# Reshaping a nanobody against a molybdopterin synthase subunit

The target, molybdopterin synthase sulfur carrier subunit from Bacillales: MIKVLFFAHLKDAVGNEKVSVEETGWTVAELKNKMATDYGLEELNTVMTAVNEEFADDETVLSDGDTVAFIPPVSGG

The starting nanobody: QVQLVESGGGLVQAGGSLRLSCAASGYTESVKFMGWFRQAPGKEREGVAAMSLSKGSTLYADSVKGRFTISRDKGKNTVYLQMDSLKPEDTATYYCAAISYKKDESIGIQWGQGTQVTVSS

The two are predicted to dock like this:
Amino acid sequence: MIKVLFFAHLKDAVGNEKVSVEETGWTVAELKNKMATDYGLEELNTVMTAVNEEFADDETVLSDGDTVAFIPPVSGG
Amino acid sequence: QVQLVESGGGLVQAGGSLRLSCAASGYTESVKFMGWFRQAPGKEREGVAAMSLSKGSTLYADSVKGRFTISRDKGKNTVYLQMDSLKPEDTATYYCAAISYKKDESIGIQWGQGTQVTVSS
């Protein structure tokens, strides 16, 4: 199970501070695609992504028990 | 709660340098990342640089890579942004941010008051 934490207006768009995802072995990119599809979140391409409190890129592979945080800066470009 | 105080902004000619400082105080144990954001008039606030406080890894916006360097003073809760080769498009109010993982498993951001950087051509 992967726990996904949301910041500020992403939290408002999802309707929860966090969600749980049962899929493991996905990359961060694949998780982003699922969250975008499930919740209509288009800004995930510009977020800062953290896995277990450390920076992670889209190629990072997720394991059972991981915590992912999407922390969007207010985009300027 | 965390309190952030920025300093080091000013007016500089294109090609020049500035060094921003952000001192963090208060309840800092939940802070996992610190970083710099900027906002030009009429634009949205954008991320510039961030640092993981546990490992010291860094992340930069593409527009500032190779010109800006984030660092920290480990003896103090202070992060710095060294800005070299400044361009007029770097003109903005620069904000320090502290990013905390809260006990209720939410993400918090605390902002500083901002410091103005103006780059003349």
């Amino acid at each position: 199970m992967i726990k996904v934490l949301f910041f500020a207006h992403l939290k408002d768009a999802v309707g929860n501070e966090k969600v749980s995802v049962e899929e493991t072995g996905w990359t961060v990119a694949e998780l982003k695609n699922k969250m975008a599809t499930d919740y209509g979140l288009e800004e995930l391409n510009t977020v800062m992504t953290a896995v277990n409190e450390e920076f992670a890129d889209d190629e990072t592979v997720l394991s059972d028990g991981d915590t992912v945080a999407f922390i969007p800066p207010v985009s300027g470009g | 709660q965390v309190q952030l105080v920025e300093s080091g902004g000013g007016l500089v000619q294109a090609g020049g340098s500035l060094r921003l400082s952000c001192a963090a105080s208060g309840y800092t144990e939940s802070v996992k990342f610190m970083g710099w954001f900027r906002q030009a008039p009429g634009k949205e606030r954008e991320g510039v640089a961030a640092m993981s406080l546990s490992k010291g890894s860094t992340l930069y916006a593409d527009s500032v890579k190779g010109r800006f360097t984030i660092s920290r003073d480990k003896g103090k809760n202070t992060v710095y942004l060294q800005m070299d080769s400044l361009k007029p498009e770097d003109t903005a109010t620069y904000y320090c941010a502290a990013i905390s993982y809260k006990k209720d498993e939410s993400i918090g951001i605390q902002w500083g008051q901002g410091t103005q950087v103006t780059v003349s051509s």

The site spanned a hydrophobic patch around the target's Leu5, Phe7 and Ile71, and a loop carrying Glu53, Glu54 and Phe55. The nanobody's CDR3 covered the patch, while CDR1 and CDR2 met the loop.

All structures and binding effects here came from computation, not experiment. Numbering runs sequentially along each chain, without an antibody scheme. Each mutant was built on, and compared with, the best design so far: the baseline.

## 1. Positions 57 and 101

With glycine in place of Ser57 and phenylalanine in place of Tyr101, the first mutant ranked about level with the start. Glycine gave up a CDR2 hydrogen bond to the target's Glu54. In CDR3, phenylalanine still lay against the target's Glu53 and also reached Ala69 and Ile71. Neither hydroxyl seemed essential.

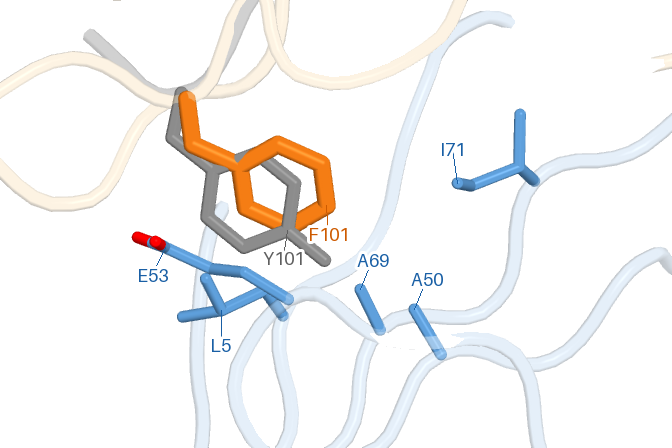
Phenylalanine in place of Tyr101 near Glu53, Ala69 and Ile71, with the old side chain gray, the new one orange and target residues blue. The close-ups each come from a single predicted structure, whose polar contacts are dashed; the text goes by what most predictions agree on, which may be fewer bonds.

## 2. Positions 52 and 105

Asparagine in place of Ser52, with lysine in place of Glu105, was predicted to diminish binding. Ser52 had hydrogen-bonded to the target's Glu54, and Glu105 had formed salt bridges with its Lys3 and Lys18. The mutant yielded no reliable pose, so repulsion between lysines was only a plausible explanation.

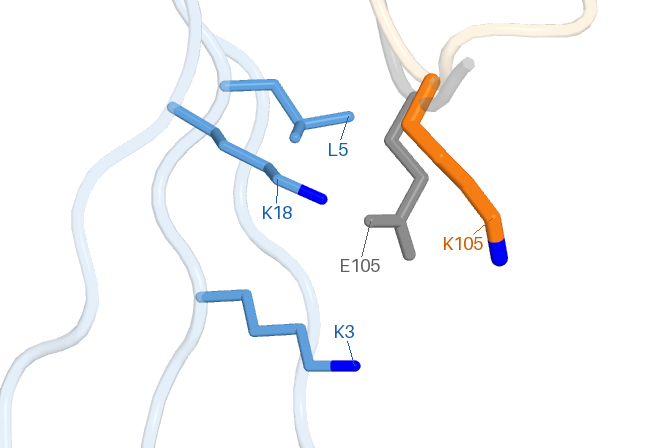
Lysine in place of Glu105, with the target's Lys3 and Lys18.

## 3. Positions 101 and 109

Proline in place of Tyr101 and valine in place of Ile109 underperformed in silico. The original CDR3 residues had rested on the target's Glu53 and Phe7, respectively. Both replacements were smaller, and proline restricts the backbone, but the modelled complex was too uncertain to show what mattered.

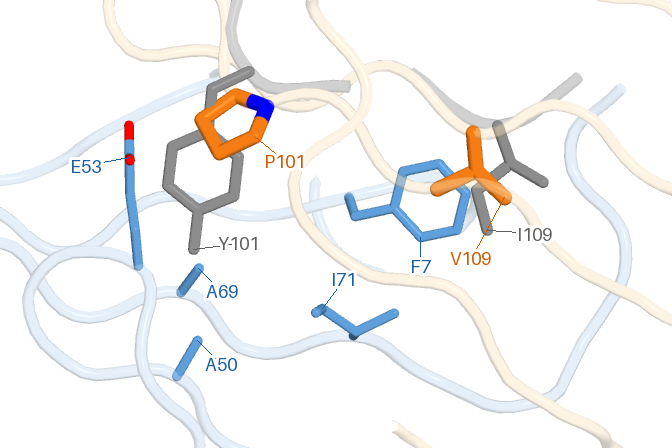
Proline in place of Tyr101 and valine in place of Ile109, with the target's Phe7, Glu53 and Ile71.

## 4. Positions 57 and 101

A mutant with valine in place of Ser57 and serine in place of Tyr101 ranked far lower, and no dependable pose emerged. Valine could not hydrogen-bond to the target's Glu54, though neither could the tolerated glycine. Lost bulk at 101 was a suspect, as was valine's branched shape.

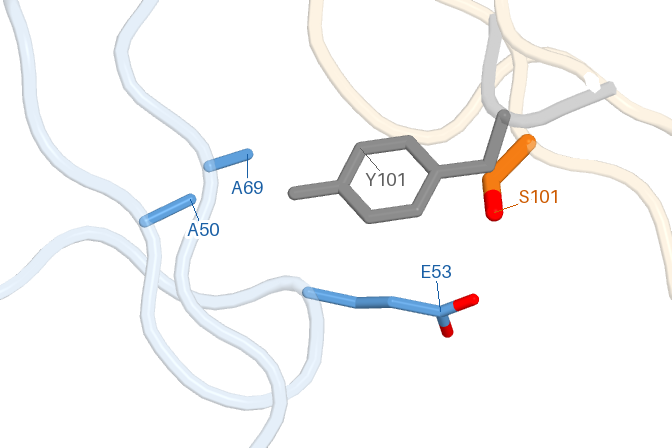
Serine in place of Tyr101, with the target's Ala50, Glu53 and Ala69.

## 5. Positions 58 and 101

Methionine in place of Thr58 and leucine in place of Tyr101 left predicted binding essentially unchanged. Position 58 only grazed the target's Phe55, before and after. Leucine kept the contact with the target's Glu53 and added Ala69, suggesting that hydrophobic bulk sufficed at 101, even without a ring.

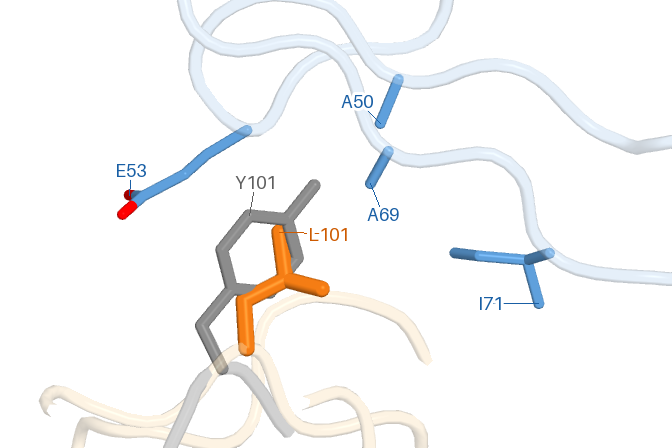
Leucine in place of Tyr101, with the target's Glu53 and Ala69.

## 6. Position 107

Tyrosine in place of Ile107 was computed to be neutral. Isoleucine had touched the target's Leu5, Phe7 and Ala69. Tyrosine kept Leu5 and Phe7 and hydrogen-bonded to the backbone of Phe6 and Glu17. The binder's Glu105 lost its salt bridge to the target's Lys3, perhaps offsetting these gains.

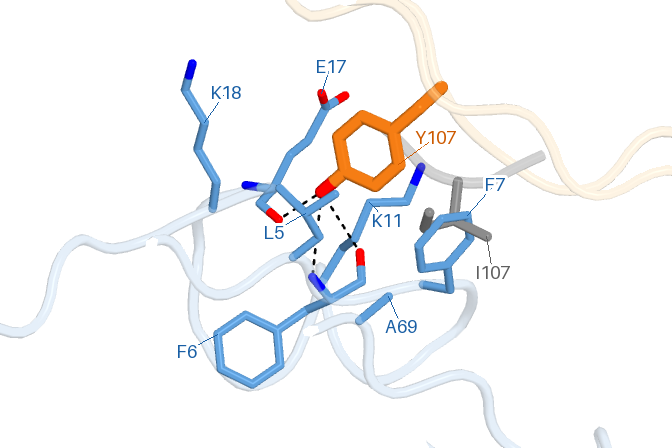
Tyrosine in place of Ile107, with the target's Leu5, Phe6, Phe7 and Glu17.

## 7. Position 52

Phenylalanine in place of Ser52 ranked about the same. The ring traded serine's hydrogen bond to the target's Glu54 for packing across Ala50, Glu53, Glu54 and Phe55. The pose shifted, however, and the binder's Phe33 and Phe37 lost contacts. The starting design remained the baseline.

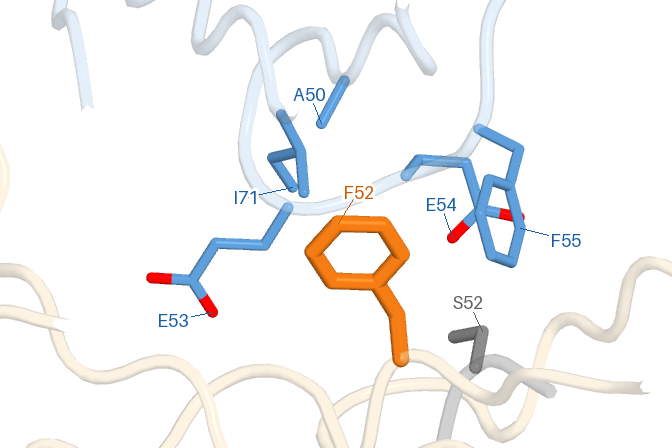
Phenylalanine in place of Ser52, with the target's Ala50, Glu53, Glu54 and Phe55.

## 8. Positions 32 and 103

Arginine in place of Lys32, with glutamate in place of Lys103, was predicted to boost binding and became the baseline. Arginine preserved CDR1's salt bridge to the target's Glu53. Lys103 had lacked a steady partner, whereas glutamate paired with the target's Lys3, taking over from the binder's Glu105. Better charge matching may have helped, but neither mutation was tested alone.

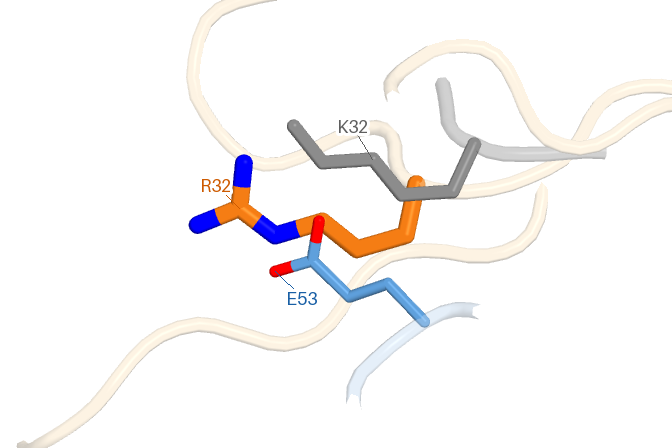
Arginine in place of Lys32, beside the target's Glu53.

## 9. Positions 32 and 59

With isoleucine in place of Arg32 and alanine in place of Leu59, the nanobody was predicted to bind more weakly. Isoleucine still touched the target's Glu53 but could not form a salt bridge. Alanine, in CDR2, reached the target's Phe55 but no longer Met48. Either loss could have been responsible.

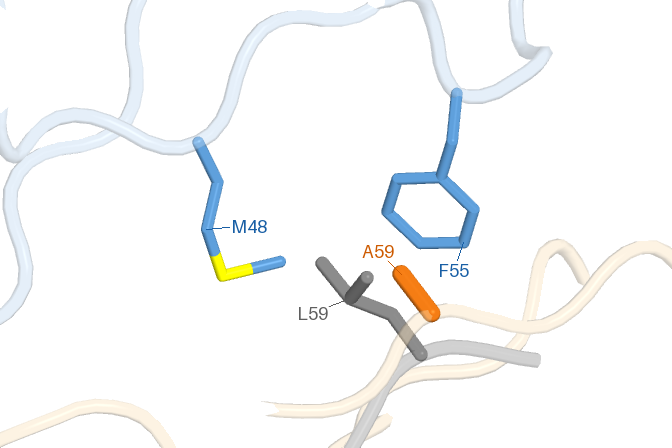
Alanine in place of Leu59, with the target's Met48 and Phe55.

## 10. Position 107

Asparagine in place of Ile107 outperformed the baseline in silico and replaced it. The residue left the target's Leu5, stayed against Phe7 and Glu17, and gained hydrogen bonds to the backbone of Phe6 and Glu17, plus one from its own backbone to Lys11. The binder's Lys102 also gained a backbone bond to the target's Lys18.

Tyrosine had reached the same target backbone without benefit, so the amide's compactness probably mattered as well as its polarity.

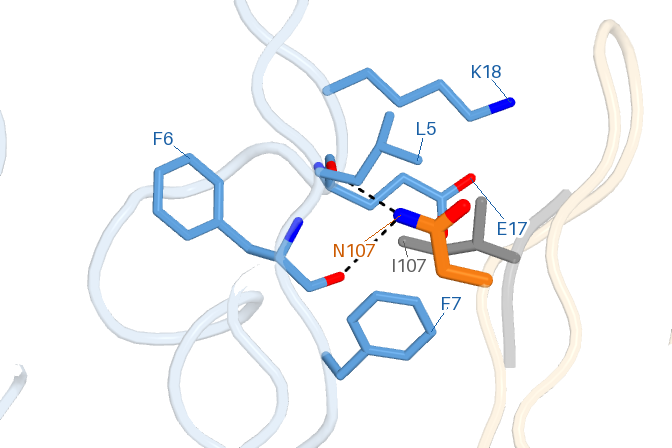
Asparagine in place of Ile107, with the target's Phe6, Phe7 and Glu17.

## 11. Positions 32 and 33

Histidine in place of Arg32 and asparagine in place of Phe33 were computed to be strongly unfavorable together. Histidine reduced the salt bridge with the target's Glu53 to a hydrogen bond. Phe33 had spanned the target's Met48, Ala50, Glu53 and Phe55, while asparagine retained only Phe55. CDR1 had thus surrendered both charge and hydrophobic coverage, a likely reason for the drop.

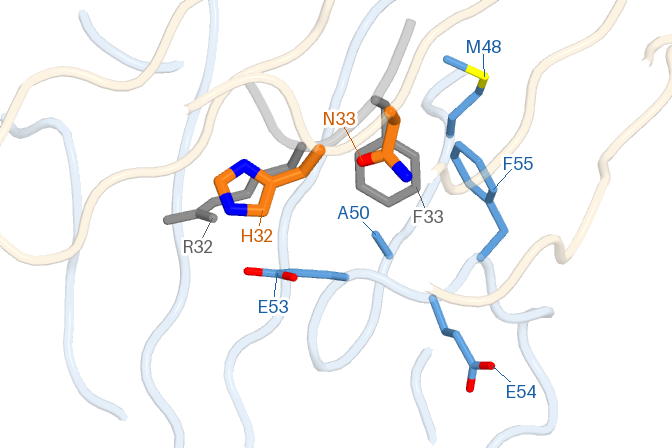
Histidine in place of Arg32 and asparagine in place of Phe33, with the target's Met48, Ala50, Glu53 and Phe55.

## 12. Positions 104 and 107

Glutamate in place of Asp104, with histidine in place of Asn107, ranked lower. Aspartate had merely brushed the target's Lys18, and glutamate found no stable contact. Histidine kept asparagine's hydrogen bonds and touched the target's Leu5, but the binder's Lys102 and Glu105 lost their backbone bonds to Lys18. The ring may have displaced the loop.

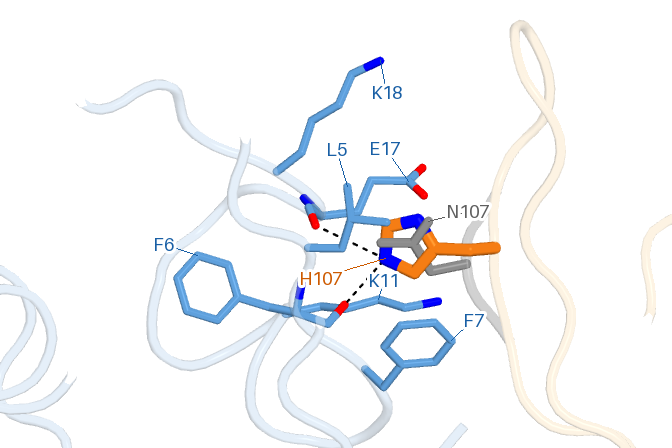
Histidine in place of Asn107, with the target's Leu5, Phe6, Glu17 and Lys18.

## 13. Positions 57 and 108

Lysine in place of Ser57 and tyrosine in place of Gly108 made little difference to the ranking. Lysine lay against the target's Glu54 and Phe55, losing serine's hydrogen bond without forming a salt bridge. Tyrosine, like glycine, hardly met the target's Phe7, so its bulk apparently went unused.

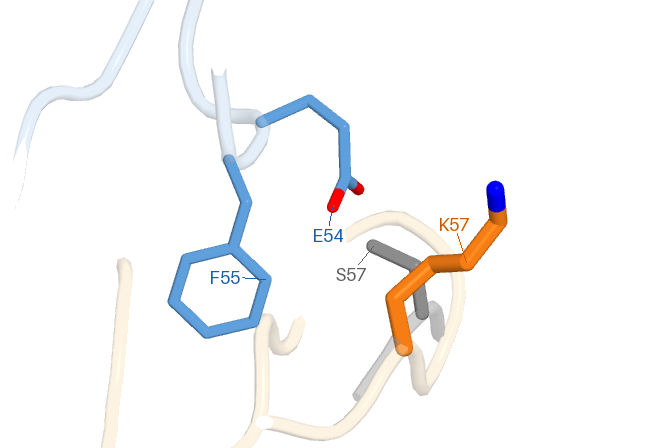
Lysine in place of Ser57, with the target's Glu54 and Phe55.

## 14. Positions 59 and 108

Given tryptophan in place of Leu59 and glutamate in place of Gly108, the nanobody was predicted to bind more tightly, making it the new baseline. The broad indole kept leucine's contacts with the target's Met48 and Phe55 and extended to Pro73. Glutamate gave position 108 a salt bridge to the target's Lys11. Both suited their surroundings, and the credit could not be divided.

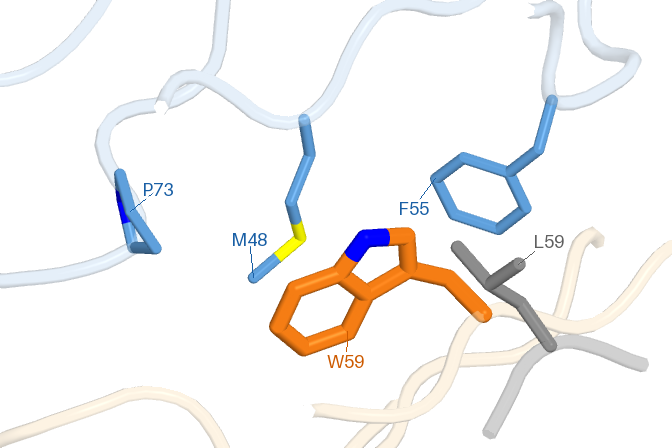
Tryptophan in place of Leu59, with the target's Met48, Phe55 and Pro73.

## 15. Positions 32 and 50

Lysine in place of Arg32 and threonine in place of Ala50 ranked alongside the baseline and were not kept. Lysine maintained the salt bridge to the target's Glu53, suggesting that either positive residue would serve. Threonine added the target's Met48 to alanine's contact with Phe55, without evident benefit.

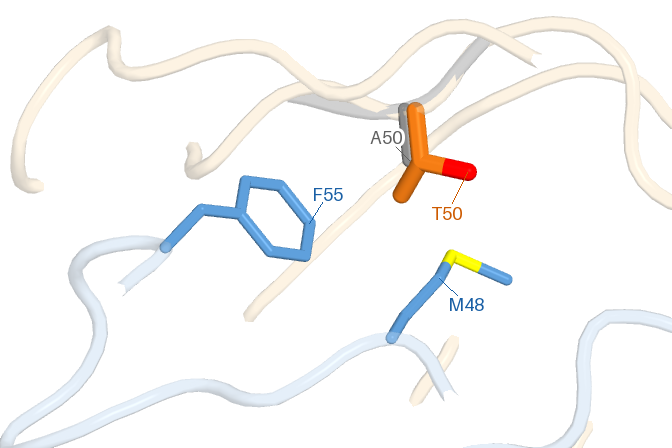
Threonine in place of Ala50, with the target's Met48 and Phe55.

## 16. Positions 57 and 99

Phenylalanine in place of Ser57 and tyrosine in place of Ile99 were predicted to diminish binding sharply. Phenylalanine lost serine's hydrogen bond to the backbone of the target's Phe55. Tyrosine met the target's Phe7 and Ile71, just as isoleucine had. Elsewhere, the binder's Trp59 and Arg45 lost hold of the target's Pro73 and Ser75. Crowding was possible, though the contacts did not identify a culprit.

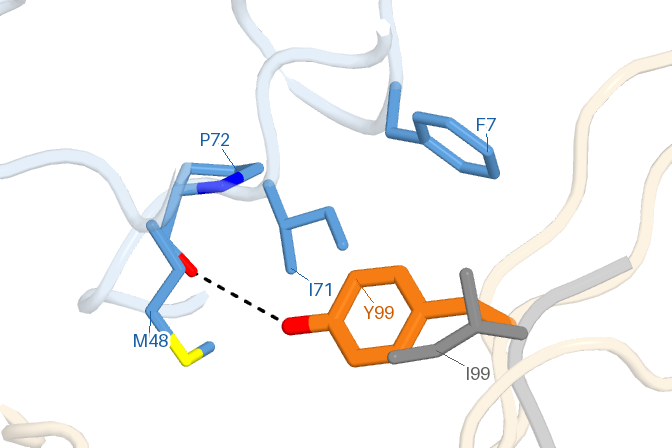
Tyrosine in place of Ile99, with the target's Phe7 and Ile71.

## 17. Position 107

Histidine in place of Asn107, this time alone, underperformed in silico. Local hydrogen bonds survived, but the binder's Lys102 and Glu105 again lost their backbone bonds to the target's Lys18, and Ile109 left the target's Phe7. This supported the inference that the larger ring unsettled the rest of CDR3.

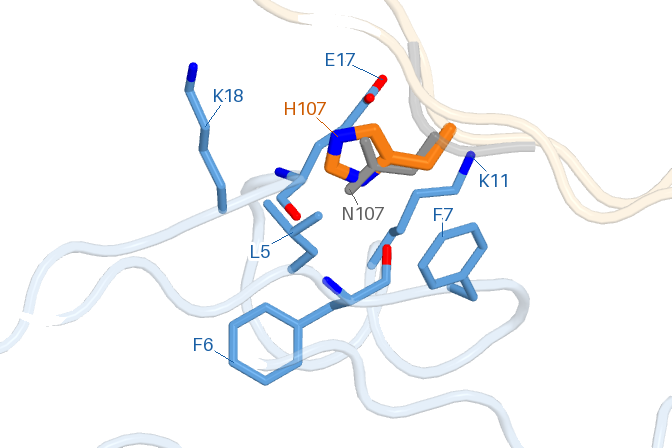
Histidine in place of Asn107, with the target's Phe6, Phe7, Glu17 and Lys18.

## The final design and the target's preferences

The best design was mutant 14, carrying Arg32, Trp59, Glu103, Asn107 and Glu108. It ranked far higher than the start, with a confidently predicted interface.

Its sequence: QVQLVESGGGLVQAGGSLRLSCAASGYTESVRFMGWFRQAPGKEREGVAAMSLSKGSTWYADSVKGRFTISRDKGKNTVYLQMDSLKPEDTATYYCAAISYKEDESNEIQWGQGTQVTVSS

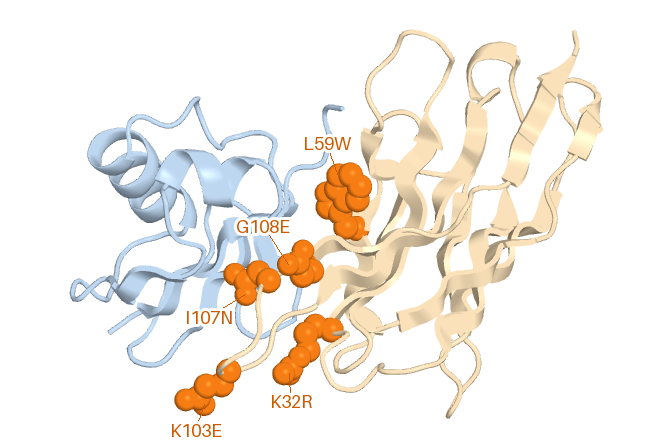
The final complex, with the target pale blue, the binder pale orange and side chains that differ from the start as orange spheres.

The predictions favored a positive residue at binder position 32, facing the target's Glu53, and aromatics at 33 and 59 around the target's Phe55. In CDR3, they favored isoleucine at 99 and a sizeable hydrophobic residue at 101 near the target's Phe7, and an acid at 108 facing its Lys11. Glu103 was retained, although its salt bridge was not among the final contacts. The clearest preference, isolated by single mutations, was for compact, polar asparagine at 107, bonding to the backbone of the target's Phe6 and Glu17.

They disfavored histidine at 107. Other warnings came only from paired mutations, chiefly removing the charge at 32, shrinking 33, 59 or 101, reversing the charge at 105, and enlarging 57 and 99 together. Extra contacts at one position were often no advantage when they came with losses elsewhere.